The target is a PadR family transcriptional regulator from Actinoplanes rishiriensis.

Target sequence: MQRVDTTQLLKGVLDLAVLAVLRDEDGYGYDILRRLRAAGLDDVGDASVYGTLRRLFNAGFLNTYVVPSDEGPHRKYYALNAAGRAELQRSGKIWQGFASIMEDLLRDRGAA

Starting binder: MKTKKEKINERYIELMFEFGLAYDFYQYAKGKKQKEKLKKEMKKYLKKFEKLMKFAGNLATKEMKEFYEKVKYIIKEID

Structure prediction before any mutation:
């Protein structure tokens, strides 16, 4: 029927999600969007990825490079630098702790 | 304290990133409304880059000049 609205949840995790996608493989902007959606974040729009990449770059977490092409458009790829990899680890630990707390809070206490 | 040359380079990196980001999404945007938004963003950053080139004067590097010409070419082709 209707999609689950994940907009509020995304506000807290999109930076982390983009860092995780880029840890796996460098990507260009639309590629990153596709990979996020393939992972199940269907509500992510291009404006959100656009803003996240800007934010991560301004924070010093990204390098960029251009793949030259004689025949088609050059693509600008985004990659994690060392600071970005460290931030992924730091933010990932925080998320894992939060997720554990939420799993515990949401557990059906009637079964215990 | 930052020198004028350092300020120019930092601003250049910023503008290069912002234009490249907008252009990256422009190439794959599916809606006409979104494409027009991104084109407007790209033109905004071209104007800011023009201001940087004037401020830099003879301190503008070969790389900055080449990128500036590429940006102008891209805008001309999509306009």
């Amino acid at each position: 029927m209707q999609r689950v609205d994940t907009t509020q949840l995304l506000k807290g995790v999109l930076d982390l999600a983009v860092l995780a996608v880029l840890r796996d493989e460098d990507g260009y902007g639309y590629d990153i969007l596709r990979r996020l959606r393939a992972a199940g974040l269907d509500d992510v729009g291009d404006a959100s990825v656009y803003g996240t990449l800007r934010r991560l770059f301004n924070a010093g977490f990204l390098n960029t490079y251009v793949v030259p092409s004689d025949e088609g458009p050059h693509r600008k790829y985004y990659a994690l630098n060392a600071a970005g990899r460290a931030e992924l680890q730091r933010s990932g630990k925080i998320w894992q702790g939060f997720a554990s707390i939420m799993e515990d809070l949401l557990r059906d206490r009637g079964a215990a | 304290m930052k020198t004028k040359k350092e300020k120019i380079n930092e601003r250049y990196i910023e503008l290069m990133f912002e234009f490249g980001l907008a252009y990256d999404f422009y190439q794959y945007a599916k809606g006409k409304k979104q494409k027009e938004k991104l084109k407007k963003e790209m033109k905004k950053y071209l104007k800011k880059f023009e201001k940087l080139m004037k401020f830099a004067g003879n301190l503008a590097t070969k790389e900055m000049k080449e990128f500036y010409e590429k940006v102008k070419y891209i805008i001309k082709e999509i306009d």

All structures and binding outcomes here are computed predictions, not laboratory measurements.

## Candidate 1

Problem: What does Q34F, in the binder's second helix, do to the starting design?

Solution: Computed binding goes up sharply. Glutamine only grazes target D46, whereas phenylalanine rests against D46, A47 and Y50, probably burying more surface under its ring. This candidate becomes the reference, the design that further mutations build on and are compared with.

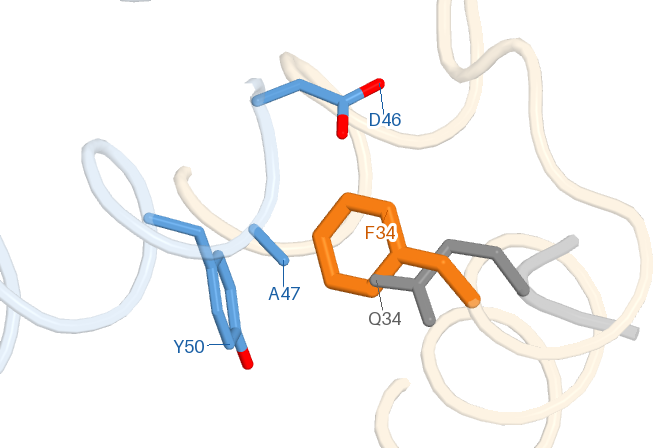
Q34F beside target D46, A47 and Y50, with the old binder overlaid on the new pose (old side chain gray, new orange, target residues blue). These views use one predicted model apiece and draw its polar contacts as dashes; the text goes by what most predictions agree on, which may be fewer bonds.

## Candidate 2

Problem: How does L21F/Y23L/E41I, spanning the first two helices, fare?

Solution: It comes out far behind in the prediction. In the reference, binder L21 nestles among target Y50, L53, R54 and Y78, while binder Y23 meets target P73. The candidate cannot be placed reliably, so crowding by the new ring is only a guess.

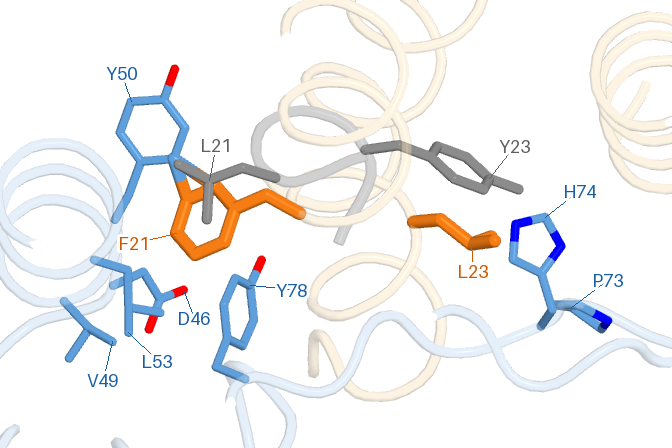
L21F and Y23L, with target Y50, L53, P73 and Y78.

## Candidate 3

Problem: What follows from F25W/K37Y, which puts new rings on the first two helices?

Solution: The pair is predicted to weaken binding greatly. Tryptophan keeps phenylalanine's target neighbours, G29, D46, V49, Y50 and L53, and tyrosine adds contact with target Y50. These contacts do not explain the loss, though tryptophan may be too bulky.

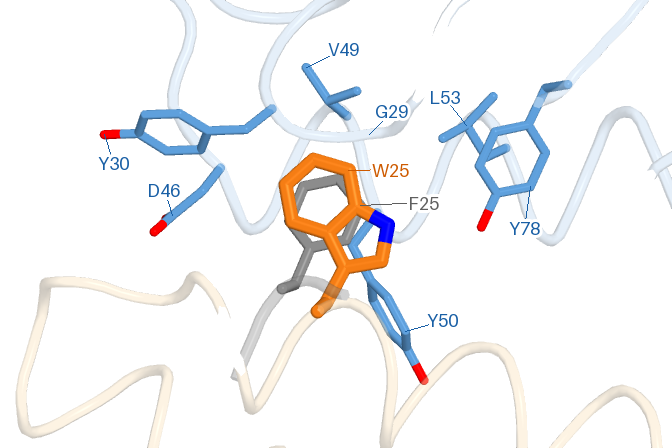
F25W among target G29, D46, V49, Y50 and L53.

## Candidate 4

Problem: How does the interface respond to F17M/D24Q/Y28N in the first helix?

Solution: The modelled interface deteriorates severely. Methionine loses phenylalanine's contact with target R54, and asparagine loses tyrosine's hydrogen bonds to the target backbone at G29 and Y30. Glutamine adds backbone bonds to target G29 and K76, apparently without compensating.

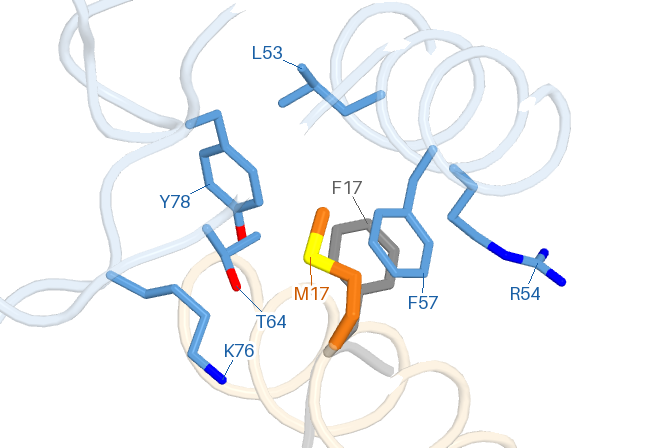
F17M with target R54, F57, T64 and Y78.

## Candidate 5

Problem: Where does M16I/F17Q/Y23V, along the same helix, leave the binder?

Solution: Computed binding drops steeply. Glutamine hydrogen-bonds to target T64 but gives up the ring's contacts with R54 and Y78. Valine loses target P73, and isoleucine, like methionine, only brushes target K76. Lost packing is a plausible cause.

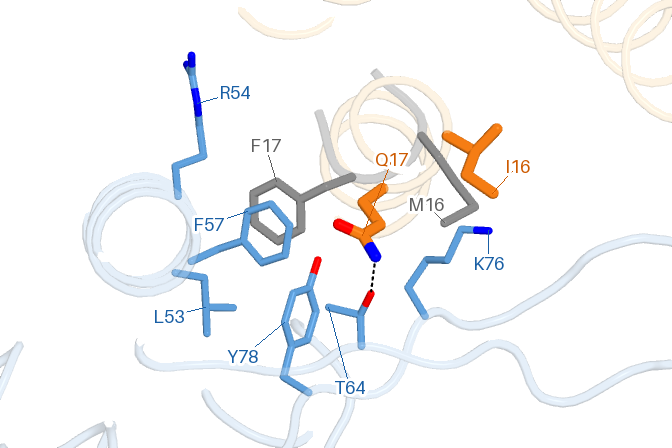
F17Q and M16I near target F57, T64 and K76.

## Candidate 6

Problem: What is the effect of A22L/F25K/A29N, in the first helix and the following loop?

Solution: It is predicted to be very damaging, and no dependable complex emerges. Lysine puts a charge where binder F25 covers target V49, Y50 and L53. That is probably costly, although enlarging either alanine could also matter.

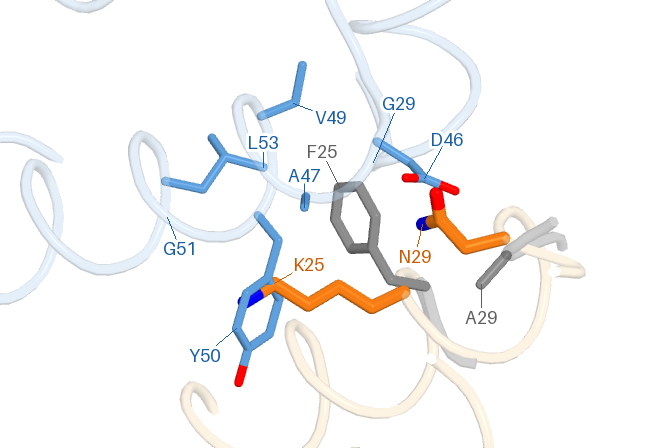
F25K and A29N overlaid on the reference pose, near target D46, V49, Y50 and L53.

## Candidate 7

Problem: Does A22S/E41K, with its charge reversal in the second helix, change anything?

Solution: Computed binding stays about level. Serine, like alanine, only skims target Y50, while lysine now lies against that ring. Binder Y45 loses its hydrogen bond to target R54 with no evident net cost.

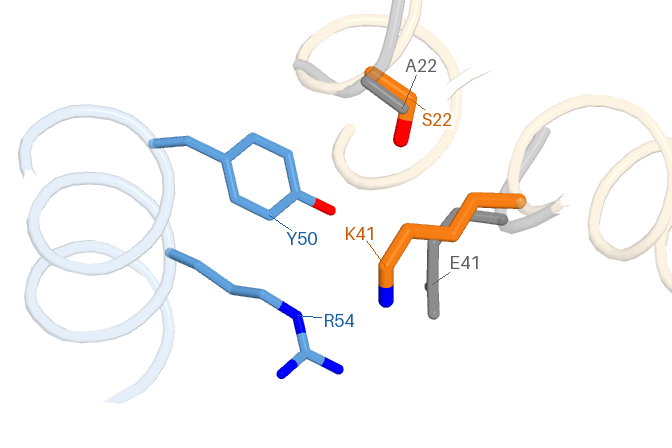
E41K and A22S beside target Y50 and R54.

## Candidate 8

Problem: What happens with E18Q/F25H/Y28F in the first helix?

Solution: Predicted binding weakens greatly, and the binder's placement becomes uncertain. The mutations remove the charge that pairs with target R54, make the ring at binder position 25 more polar, and delete the hydroxyl that probably bonds to the target backbone. Their effects cannot be separated.

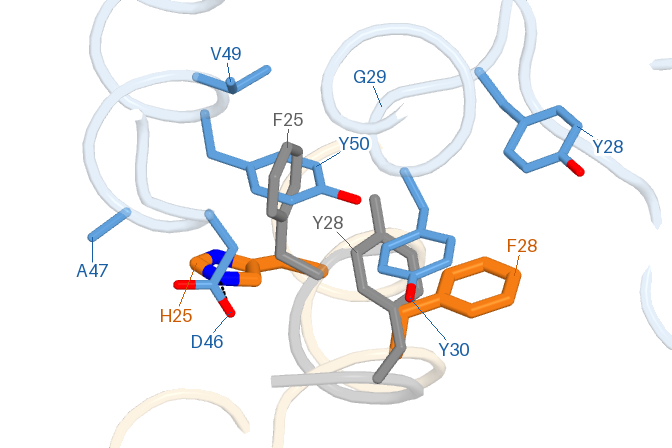
F25H and Y28F with target G29, Y30, V49 and Y50.

## Candidate 9

Problem: How does D24S, shortening a first-helix side chain, compare with the reference?

Solution: It comes out behind in the prediction. A hydrogen bond to target Y78 gives way to one with the backbone of target Y30. Binder E18 and Y45 also lose contacts with target R54, suggesting a shift in how the binder sits.

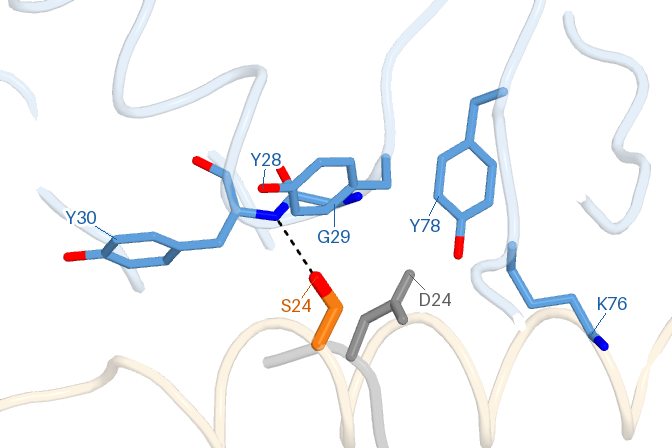
D24S near target G29, Y30 and Y78.

## Candidate 10

Problem: What comes of F17L/F34L, exchanging two interface rings for leucines?

Solution: Computed binding falls a long way, leaving no trustworthy bound arrangement. In the reference, one ring meets target R54, F57, T64 and Y78, and the other target D46, A47 and Y50. Hydrophobicity alone seems insufficient at one or both sites.

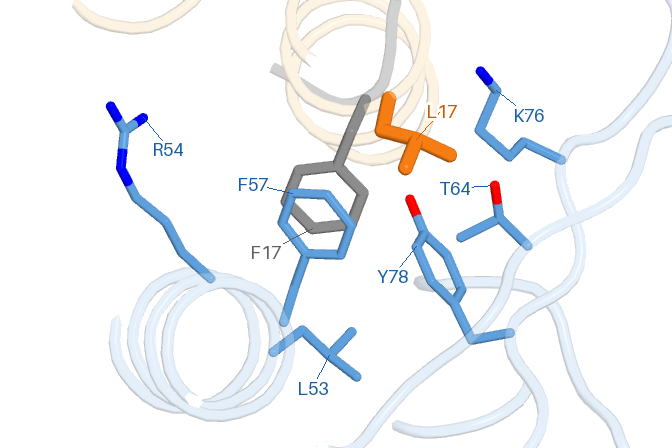
F17L with target R54, F57, T64 and Y78.

## Candidate 11

Problem: What does Y45F/K70Q do in the second and third helices?

Solution: The pair is predicted to be tolerated, with little change. Without its hydroxyl, binder residue 45 cannot hydrogen-bond to target R54, so that bond again looks dispensable. Glutamine stays at the fringe, near target P73 and H74.

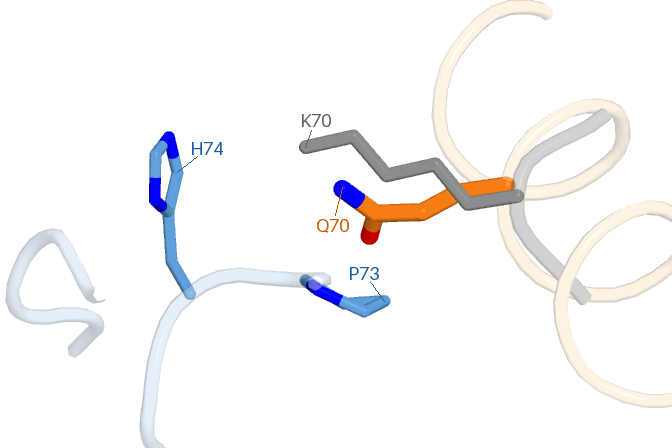
K70Q near target P73 and H74.

## Candidate 12

Problem: Which way does M16S/G20D, in the first helix, move the prediction?

Solution: The modelled interface improves. Glycine hardly reaches target K76, but aspartate lies against it and forms a salt bridge. Serine, like methionine, has little contact there. Charge pairing is the likely reason, though G20D is not tested alone. Both mutations enter the reference.

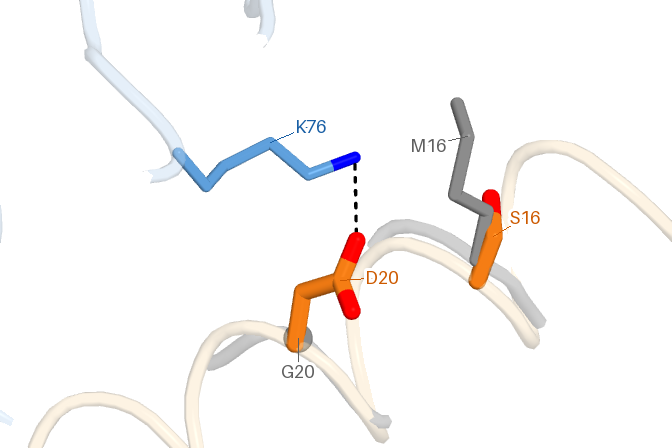
G20D and M16S beside target K76.

## Candidate 13

Problem: How do two first-helix histidines, F17H/F25H, perform?

Solution: They are predicted to be highly damaging. Binder residue 17 retains only target F57, and residue 25 only target V49 and Y50. The smaller, more polar rings probably cover these patches poorly.

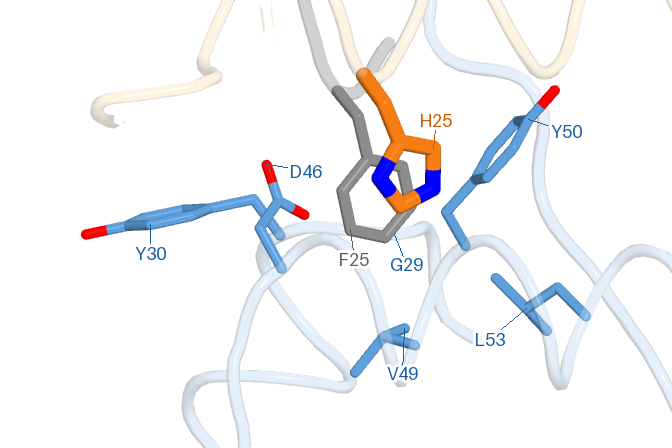
F25H with target G29, V49, Y50 and L53.

## Candidate 14

Problem: What results from F17Q/Q27A, also in the first helix?

Solution: Computed binding goes down sharply. The new glutamine keeps target F57 and hydrogen-bonds to K76, but loses R54, T64 and Y78. Alanine gives up only a marginal contact with target P73, so the missing ring is the likelier cause.

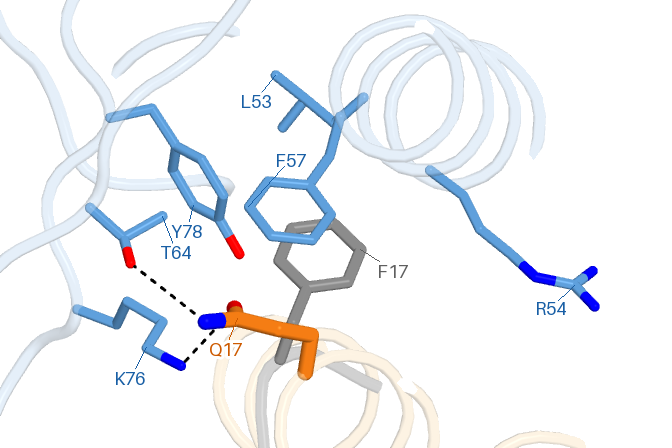
F17Q with target R54, F57, K76 and Y78.

## Candidate 15

Problem: What difference does A22V make, adding two methyl groups to the first helix?

Solution: The modelled interface deteriorates markedly. Alanine scarcely meets target Y50, while valine sits against it. Since serine is tolerated in candidate 7, the space may admit only small residues. More contact need not mean a better fit.

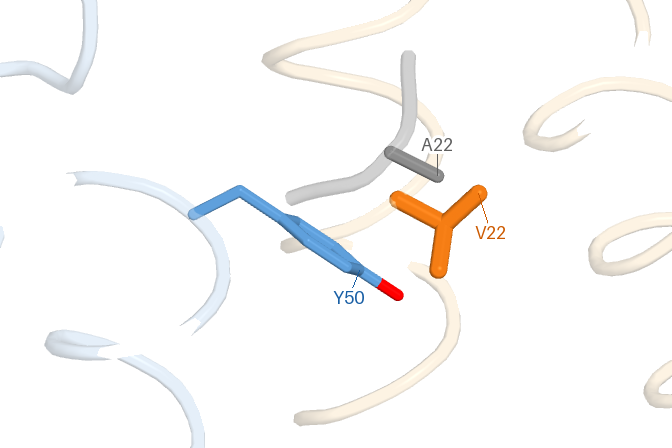
A22V beside target Y50.

## Candidate 16

Problem: What happens when D24G removes a first-helix side chain altogether?

Solution: Predicted binding is essentially unchanged. Aspartate's hydrogen bonds to the target backbone at G29 and Y30 disappear, while binder E18 regains packing against target R54. The contacts leave unclear why glycine is tolerated when serine, on an earlier reference, is not.

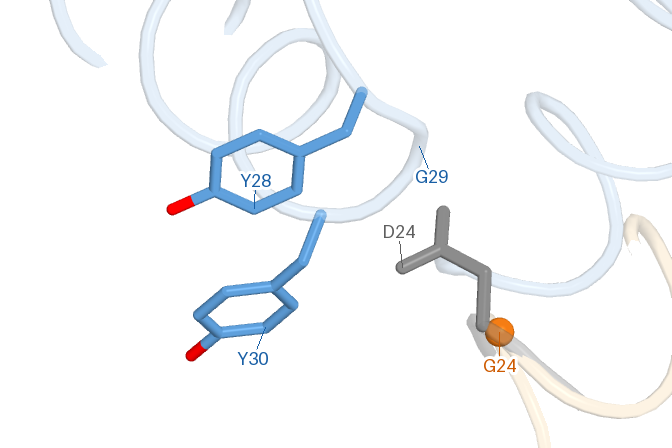
D24G near target Y28, G29 and Y30.

## Candidate 17

Problem: How does Y28H/K37F/N58D, spread over two helices and a loop, turn out?

Solution: It is predicted to strengthen binding. Phenylalanine settles against target Y50, where lysine has no lasting contact. Histidine preserves tyrosine's contact with target Y30, and binder residue 58 stays off the interface. The added aromatic packing may be responsible, but is not isolated. All three mutations join the reference.

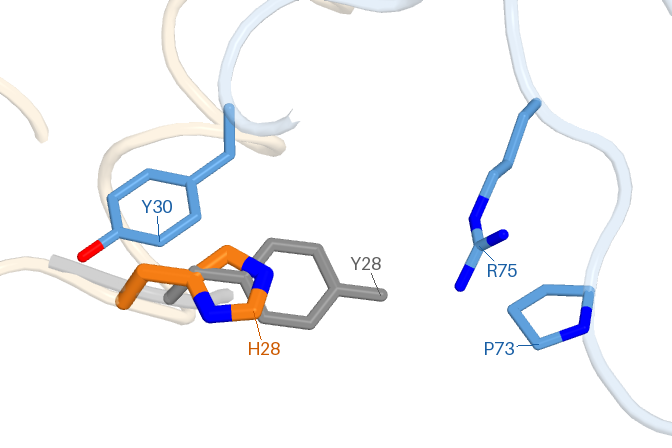
Y28H with target Y30, P73 and R75.

## Candidate 18

Problem: Does K7I, early in the first helix, alter the picture?

Solution: Computed binding holds about steady. Neither lysine nor isoleucine engages the target consistently, which probably explains the result. The reference is kept.

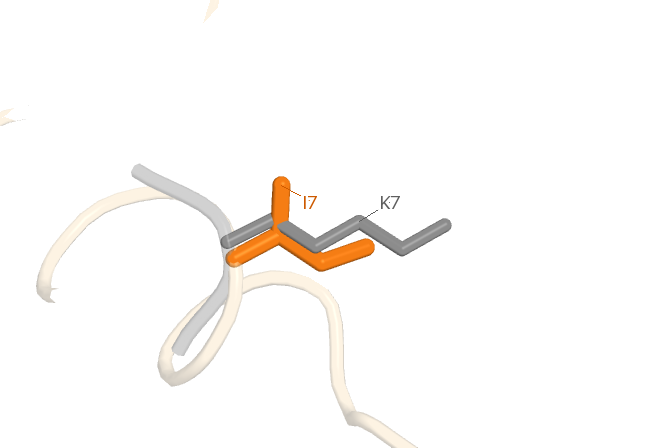
K7I, with no target residue close enough to draw.

## What the target wants

Candidate 17 is the best overall. It carries M16S/G20D/Y28H/Q34F/K37F/N58D, has a confidently modelled interface, and comes out far ahead of the start in the prediction.

Final binder: MKTKKEKINERYIELSFEFDLAYDFYQHAKGKKFKEFLKKEMKKYLKKFEKLMKFAGDLATKEMKEFYEKVKYIIKEID

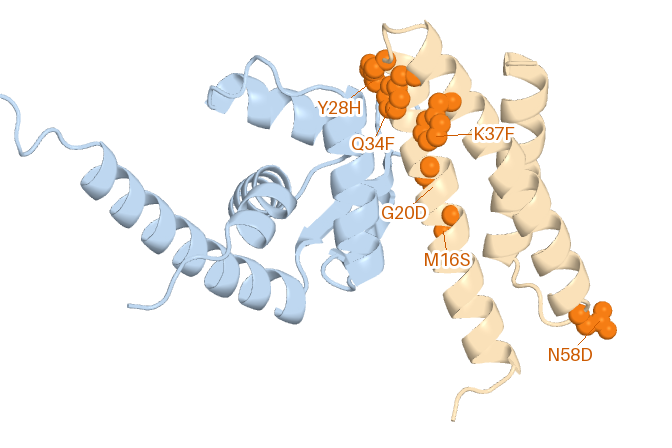
The final complex, with the target pale blue, the binder pale orange and side chains that differ from the start as orange spheres.

The predictions favor a hydrophobic stripe on the binder's first helix: F17 against target R54, F57 and Y78, L21 against target Y50 and L53, and F25 in the patch around target V49. They also favor second-helix rings around target Y50, clearly at binder position 34 and probably at 37. Acidic residues at binder positions 18 and 20 complement target R54 and K76, although neither is tested alone.

The changes to avoid, according to the predictions, are bulk at binder position 22, serine at 24, and replacement of F17, L21 or F25. Every candidate replacing one of those three falls far behind, though always with other mutations present. Hydrogen bonds from binder D24 and Y45 appear less important than well-fitted nonpolar side chains.